# Mutational analysis of a minibinder against a DUF503 domain-containing protein

The target was a bacterial DUF503 domain-containing protein.

Target sequence: MNVGVLILILQIPGCSSLKEKRGRLKPLLSRLQKEFKLSAAEVDDHDIWGRTVVACALVSNNAQHTQSALQKVANWVEREWRDMQLEDAQIEII

Starting binder sequence: MSRSERRRELRERRKEVLERIAERIDESGDPEVERIYKEEGPDGVFNYFFTEEDAAEFVRVWLELR

Co-folded model of the target and the binder:
């Protein structure tokens, strides 16, 4: 089995408190987990209102399929999650 | 650090994470496991027990080694 990692660096425009950040972040994490069946969590910038680093991770026996699946997740976030702005996305299969 | 050394260390951490997940599966009485296995196979069960904390820990190591 392999671990697929997707790192999303997201800007959160107009966010003015950590409470507001959690309220905007929680729906994203829930949607990623449910729609794509993967683990998703904030992994950096916890105390920064206007920015988050989200990691998505999954285990799989098929590294090529996982690479493609994670790219689809990144594309979906950029296109569909307009509440935030995608600054960068990085994928690695371990 | 070389690219090959980095990947070796990440594979070692992957092994540790997968072993912890396997232990949780073995110790679990969660009724969802049978349903998930039928629908998604072993990958689905492992992902069900791959917590946000596991992912964050693995990714922190990944970031430190980049």
């Amino acid at each position: 089995m392999n671990v697929g990692v997707l790192i999303l660096i997201l800007q959160i425009p107009g966010c003015s408190s950590l409470k507001e950040k959690r309220g905007r972040l929680k729906p994203l994490l829930s949607r990623l987990q449910k729609e794509f069946k993967l683990s998703a969590a904030e992994v950096d910038d916890h105390d920064i209102w206007g920015r988050t680093v989200v990691a998505c991770a999954l285990v799989s026996n098929n590294a090529q399929h996982t690479q493609s699946a994670l790219q689809k997740v990144a594309n979906w976030v950029e296109r569909e999650w307009r509440d935030m702005q995608l600054e960068d996305a990085q994928i690695e299969i371990i | 650090m070389s690219r090959s050394e980095r990947r070796r260390e990440l594979r070692e951490r992957r092994k540790e994470v997968l072993e912890r997940i396997a232990e949780r599966i073995d110790e679990s009485g969660d009724p969802e496991v049978e349903r998930i296995y039928k629908e998604e196979g072993p990958d689905g069960v492992f992902n069900y027990f791959f917590t946000e904390e596991d992912a964050a820990e693995f990714v922190r190591v990944w970031l430190e080694l980049r």

All structures and binding effects described here were computed rather than measured.

## E52K

E52K greatly reduced predicted binding relative to the starting design, which remained the current lead. Binder E52, on helix 3, had formed a hydrogen bond with target Q33. Lysine reversed the charge and could not accept a hydrogen bond, either of which may have mattered, but the mutant could not be placed reliably on the target.

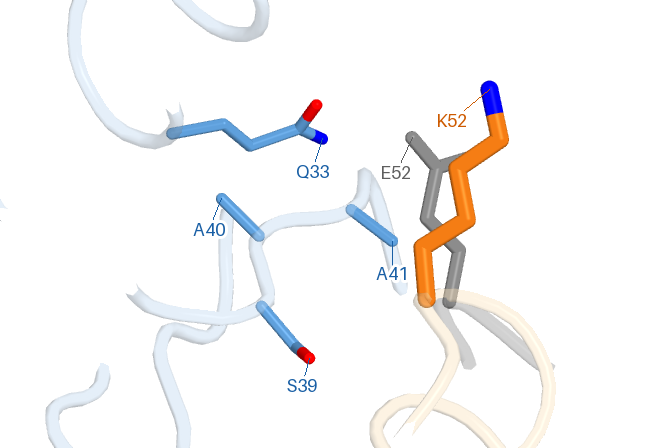
E52K beside target Q33, S39, A40 and A41, with the old side chain in gray, the new one in orange and target residues in blue. The close-ups each come from a single predicted structure, whose polar contacts are dashed; the description keeps to bonds found in a majority of the models.

## R14K

The helix 1 mutant R14K was a poorer predicted binder and was not kept. Arginine had packed against target N2, V3 and I94, hydrogen bonding to N2 and the I94 backbone. Lysine lost N2 but bonded to the target M1 backbone. Elsewhere, binder R6 lost its salt bridge to target E92, and binder F58 and V59 left target V5, so the cost may have been partly indirect.

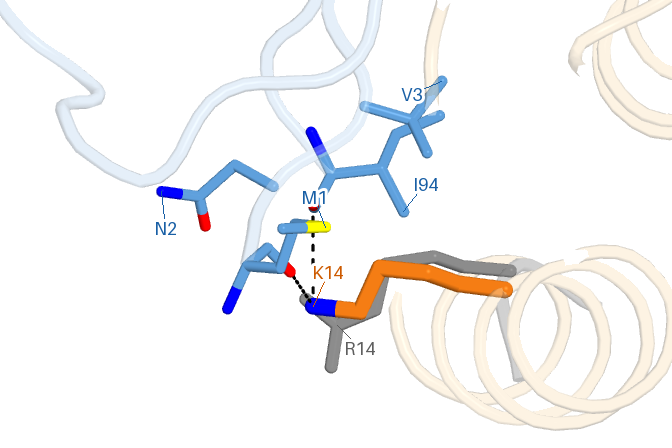
R14K with target M1, N2, V3 and I94.

## F46S + V59F

With F46S + V59F on helix 3, the modelled interface deteriorated severely, and the pair was dropped. Binder F46 had covered target M1 and V59, while binder V59 had sat among target V5, I7, V43 and A55. No dependable complex emerged. Serine probably removed useful nonpolar surface and phenylalanine may have crowded the valine's site, but their effects were not separated.

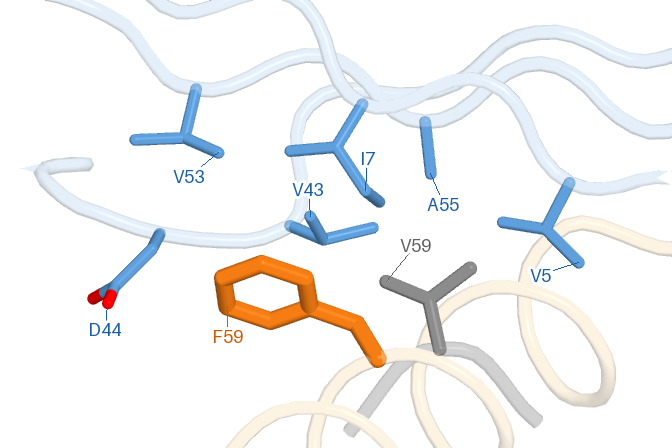
Binder V59F with target V5, I7, V43, D44, V53 and A55.

## E52F

The predicted effect of E52F was strongly negative, and the current lead stood. The ring lay against target Q33, S39 and A40 but could not reproduce glutamate's hydrogen bond to Q33. Target E92 also lost its salt bridge with binder R6 and its hydrogen bond with binder W62. Added packing apparently did not compensate for these polar interactions.

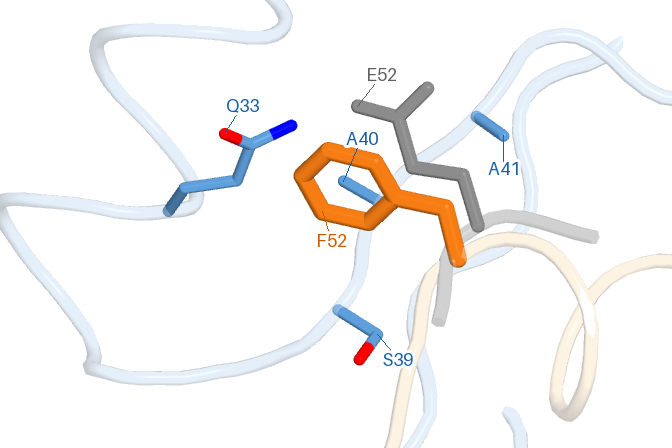
E52F alongside target Q33, S39, A40 and A41.

## E52Q

E52Q improved predicted binding, and this mutant became the current lead. In place of the bond to target Q33, glutamine rested against S39 and hydrogen bonded to the A40 backbone. Glutamine is about the size of glutamate, but its neutral amide can both donate and accept hydrogen bonds, which plausibly suited this accessible stretch of target backbone.

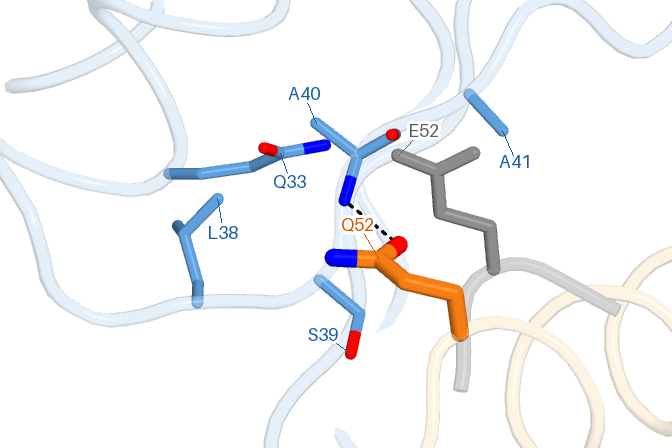
E52Q with target Q33, L38, S39, A40 and A41.

## Y37E

Made on the E52Q background, Y37E gave a far poorer predicted binder and was discarded. Binder Y37, on helix 2, had no persistent contact with the target, and the mutant's binding position was uncertain, so contacts did not explain the result. The tyrosine may have supported the binder's own fold.

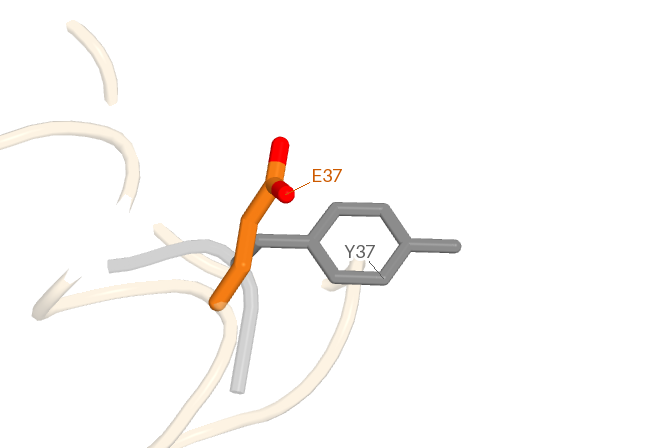
Y37E superimposed on the earlier design's pose, with no target residue near enough to be drawn.

## D43E + L63A

Predicted binding was sharply reduced by D43E + L63A, and neither helix 3 mutation was retained. Binder D43 had hydrogen bonded to target S60 and N61, whereas the longer glutamate touched both but bonded only to N61. Alanine at position 63 gave up leucine's contact with target V43. Either the altered polar geometry or the missing hydrophobic contact could have been responsible.

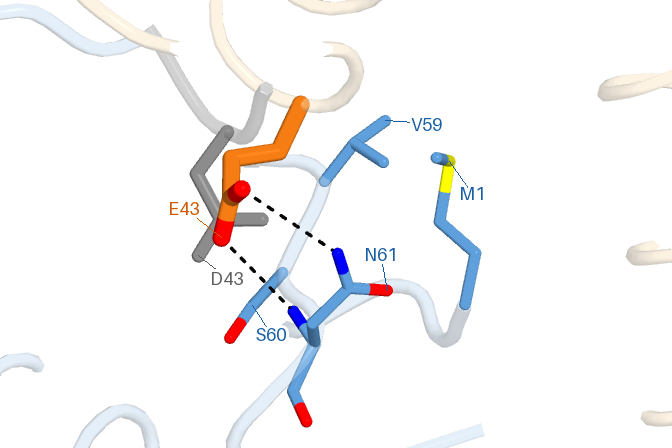
D43E near target M1, V59, S60 and N61.

## R14K + Q52V

R14K + Q52V had a large negative predicted effect, leaving the E52Q mutant as the current lead. Lysine again exchanged target N2 for the M1 backbone. Valine, with no polar group, lost the bond to target A40 and only grazed S39, A40 and A41. Binder V59 also left target V5, and binder W62 lost its bond to E92. Since R14K alone had been unfavorable, both mutations may have contributed.

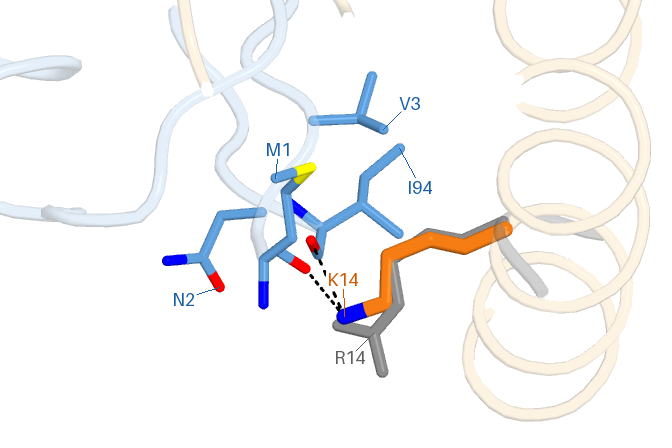
R14K beside target M1, N2, V3 and I94.

## F46Y

The modelled interface deteriorated with F46Y, so phenylalanine was kept. Both rings packed against target M1 and V59, and the contacts offered no explanation. One possibility was that the added hydroxyl was poorly accommodated beside these nonpolar side chains.

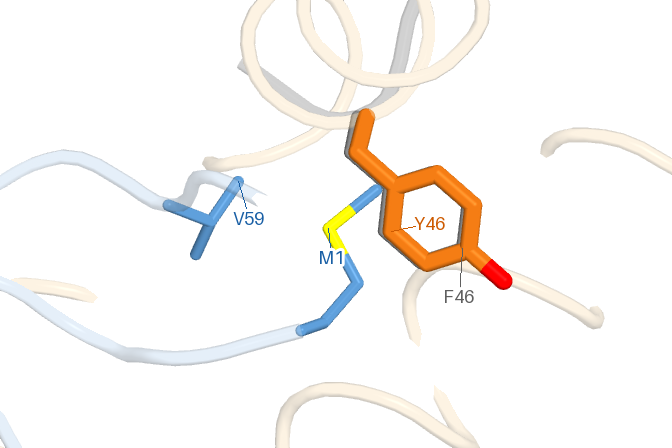
F46Y with target M1 and V59.

## R14K + L63W

R14K + L63W produced a better predicted binder, and both mutations joined E52Q in the current lead. Whereas leucine had touched only target V43, tryptophan reached I7, D44 and V53 and hydrogen bonded to D44. Binder K14 kept arginine's packing and its bond to the target I94 backbone, but not the bond to N2. Binder Q52 and W62 gained contacts with target Q33 and V5, respectively, while binder L18 lost target V59.

An indole offers a broad nonpolar face and an NH donor, a plausible match for a hydrophobic patch bordered by aspartate. The earlier result for R14K alone pointed toward tryptophan as the source of the gain, although L63W was never tested separately.

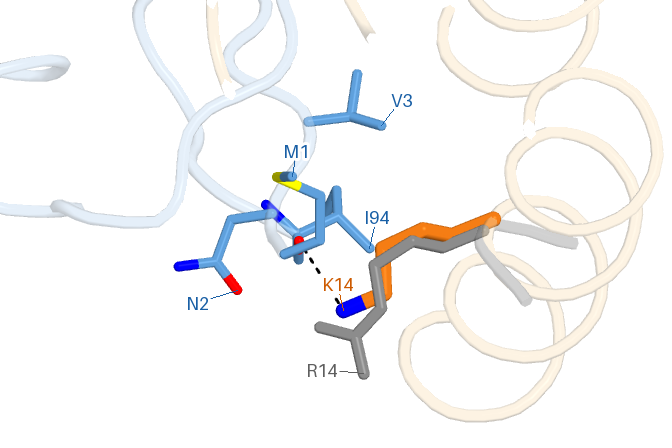
R14K shown against target M1, N2, V3 and I94.

## D54E + W62H

The predicted effect of D54E + W62H was positive, and both helix 3 mutations entered the current lead. Neither residue at position 54 engaged the target consistently. Histidine preserved tryptophan's packing against target V5 and I7 and its hydrogen bond to E92, but no longer packed against E92 or I94. Binder R66 gained a salt bridge to target D44, and binder D43 settled against N61. The smaller ring may have let the helix seat differently, though a contribution from D54E could not be excluded.

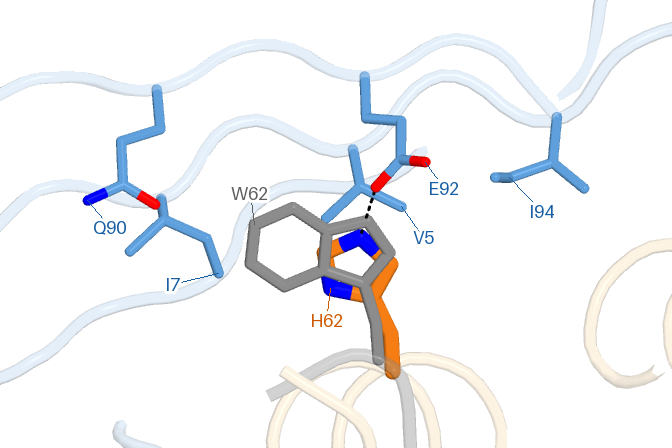
W62H with target V5, I7, Q90, E92 and I94.

## W63E

W63E reduced predicted binding by a wide margin and was rejected. Tryptophan had spanned target I7, V43, D44 and V53, with a hydrogen bond to D44, but glutamate touched only I7. Binder R66 traded its salt bridge with D44 for a hydrogen bond to target Q90. Lost hydrophobic coverage and repulsion from D44 were both likely causes.

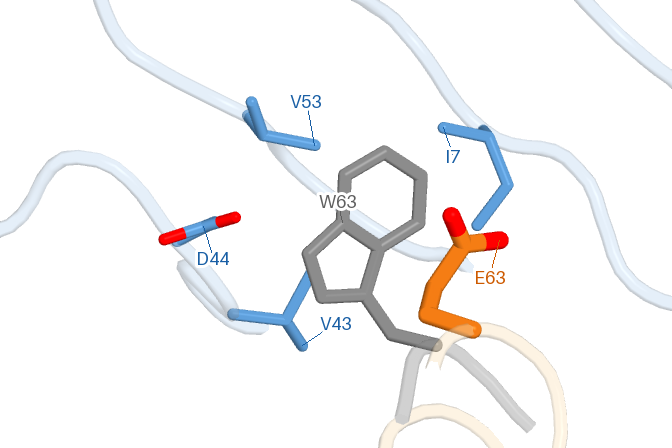
W63E beside target I7, V43, D44 and V53.

## K14M + F46Y

The K14M + F46Y mutant was a much poorer predicted binder than the current lead and was set aside. Methionine still packed against target N2, V3 and I94 but could not donate lysine's hydrogen bonds to the M1 and I94 backbone. Tyrosine touched target V59 as well as M1. Binder D43 lost target N61, and binder F50 lost L58. The missing donor probably mattered, but F46Y had also been unfavorable on its own.

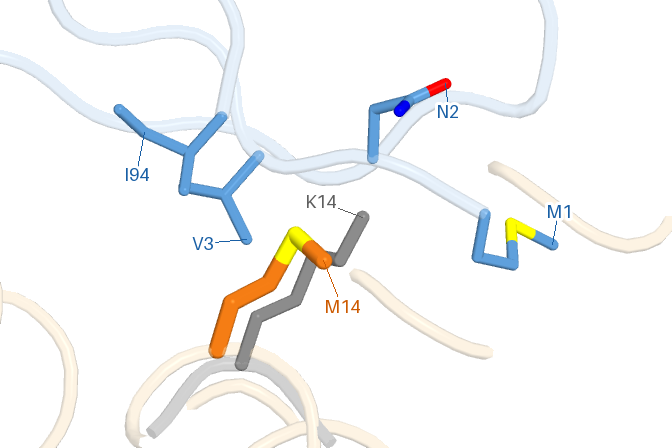
K14M with target M1, N2, V3 and I94.

## N47Y + W63Y

N47Y + W63Y caused the modelled interface to deteriorate greatly and was not carried forward. Binder N47, on helix 3, had hydrogen bonded to the backbone of target K37 and V59 while packing against L58 and V59. Binder W63 had covered the patch around target D44. With no trustworthy placement for the mutant, crowding at position 47 and reduced coverage at position 63 remained conjectures.

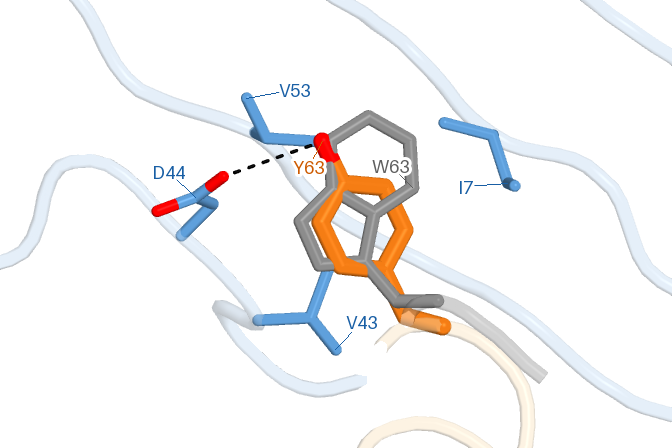
W63Y alongside target I7, V43, D44 and V53.

## L18K + F50H

For L18K + F50H, the predicted effect was strongly negative, and the current lead was retained. Binder L18, on helix 1, had touched target M1, and F50, on helix 3, had lain across target V3, A57, L58 and V59. The mutant adopted no well-defined binding mode. Both mutations put polar groups where hydrophobic ones had met the target, probably making burial more costly.

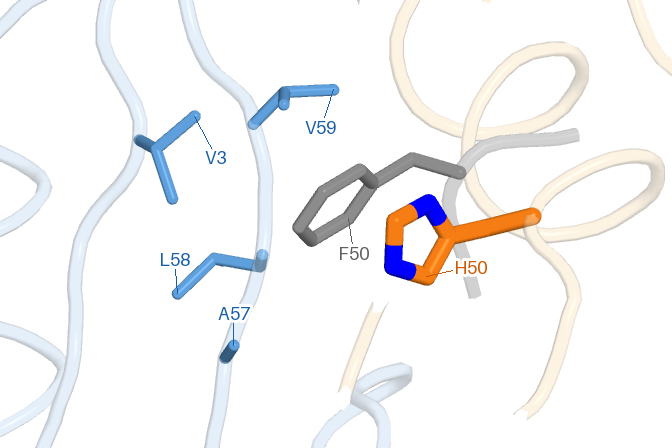
F50H superimposed on the earlier design's pose, with target V3, A57, L58 and V59.

## R11K + D43V

Predicted binding was reduced with R11K + D43V, and neither mutation was adopted. Position 11, on helix 1, only brushed target I94 with either side chain. Binder D43 had touched target M1 and hydrogen bonded to N61, whereas valine lay against S60 and N61 without that bond. The salt bridge from binder E40 to target K37 also disappeared. These polar losses may have outweighed a new backbone hydrogen bond between binder F50 and target S39.

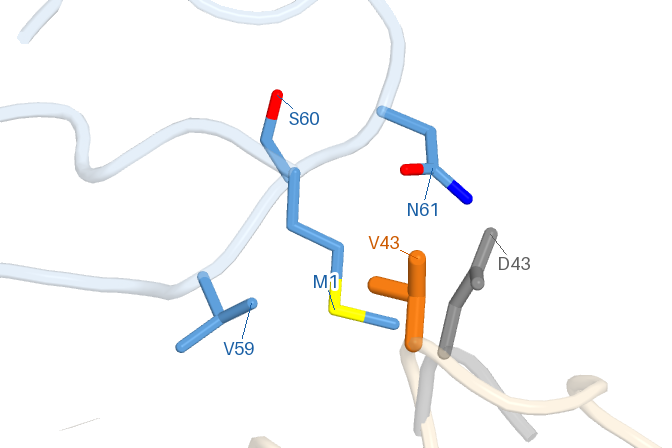
D43V with target M1, V59, S60 and N61.

## K14M + W63L

K14M + W63L yielded a far poorer predicted binder and was dropped. Methionine lost lysine's backbone bonds and scarcely reached target I94, while leucine lost the bond to target D44 and only skimmed I7 and V43. Binder R6 and R7 lost their salt bridges to target E92, and R7 its bond to the I93 backbone. Despite new contacts from binder L18, F50 and H62, the pattern suggested that helices 1 and 3 had each lost an anchor.

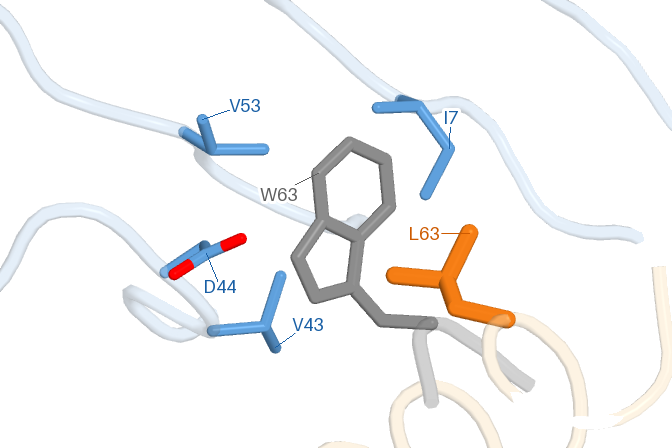
W63L near target I7, V43, D44 and V53.

## F58V

The modelled interface deteriorated sharply with F58V on helix 3, and the current lead was unchanged. Phenylalanine had bridged target V3, V5 and I94, of which valine reached only I94. Binder H62 gained packing against target E92, but R6 and R7 lost their salt bridges to it, and R7 lost its bond to the I93 backbone. The large ring may therefore have both covered the strands and helped position helix 1.

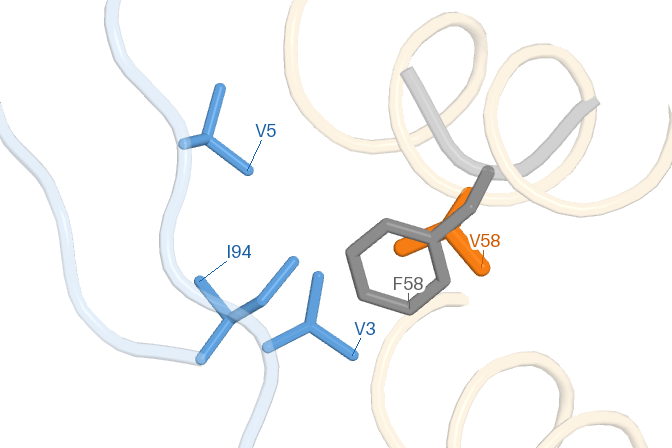
F58V with target V3, V5 and I94.

## R7Q + E40H

R7Q + E40H strongly reduced predicted binding and was not kept. Binder R7, on helix 1, had formed a salt bridge with target E92 and a hydrogen bond to the I93 backbone, while E40, on helix 2, had paired with target K37. Glutamine and histidine made only glancing contact with E92 and K37, respectively. Loss of charge pairing was the likely cause, although each mutation's share was unresolved.

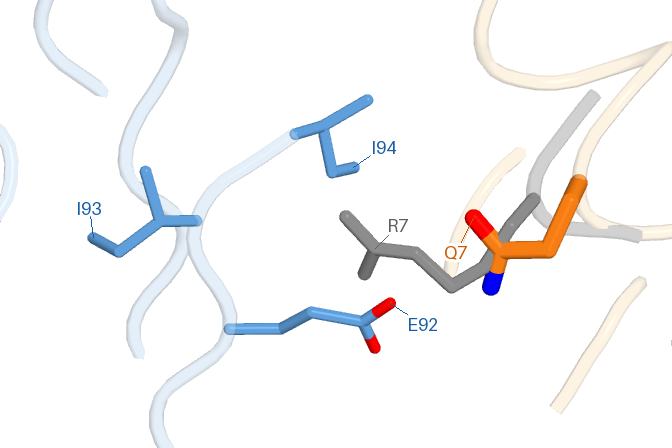
R7Q beside target E92, I93 and I94.

## The R14K + E52Q + D54E + W62H + L63W design

The best design overall carried R14K + E52Q + D54E + W62H + L63W. It was a far better predicted binder than the starting design, and its interface was modelled with confidence.

Final binder sequence: MSRSERRRELRERKKEVLERIAERIDESGDPEVERIYKEEGPDGVFNYFFTQEEAAEFVRVHWELR

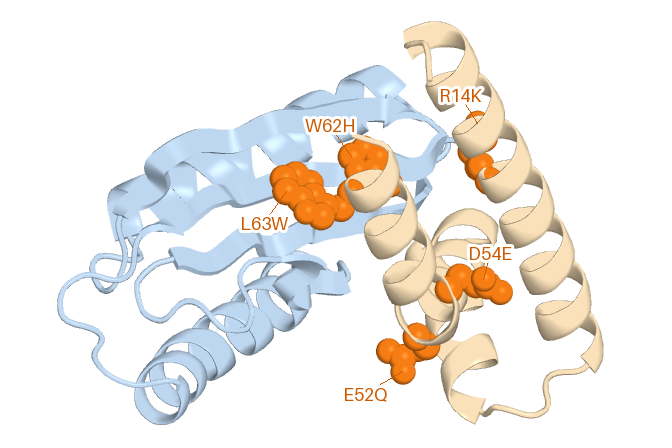
The whole final complex, with the target in pale blue, the binder in pale orange and side chains that differ from the start as orange spheres.

## What the predictions favored against this target

The predictions favored a hydrophobic face on helix 3 laid across the target's strands, with phenylalanine at binder positions 46, 50 and 58 and valine at 59, assisted by L18 on helix 1. Tryptophan was preferred at 63, where it covered target I7, V43 and V53 and bonded to D44. Histidine sufficed at 62, at least alongside D54E.

Around this core, the models favored matched polar groups. Binder R6 and R7 paired with target E92, E40 with target K37, and R66 with target D44. Binder D43 bonded to target N61, and N47 to the target backbone. Position 14 appeared to need a positively charged hydrogen bond donor, with lysine succeeding arginine only in company with L63W. Glutamine was the best residue tried at 52, although it was not among the final design's steady contacts.

The predictions argued against shrinking F58, adding a hydroxyl to F46, placing glutamate at 63 or at the noncontacting position 37, and putting lysine or phenylalanine at 52. Double mutants that made the hydrophobic face polar, enlarged positions 47 or 59, or removed the flanking salt bridges also fared poorly, though their individual mutations were not tested apart.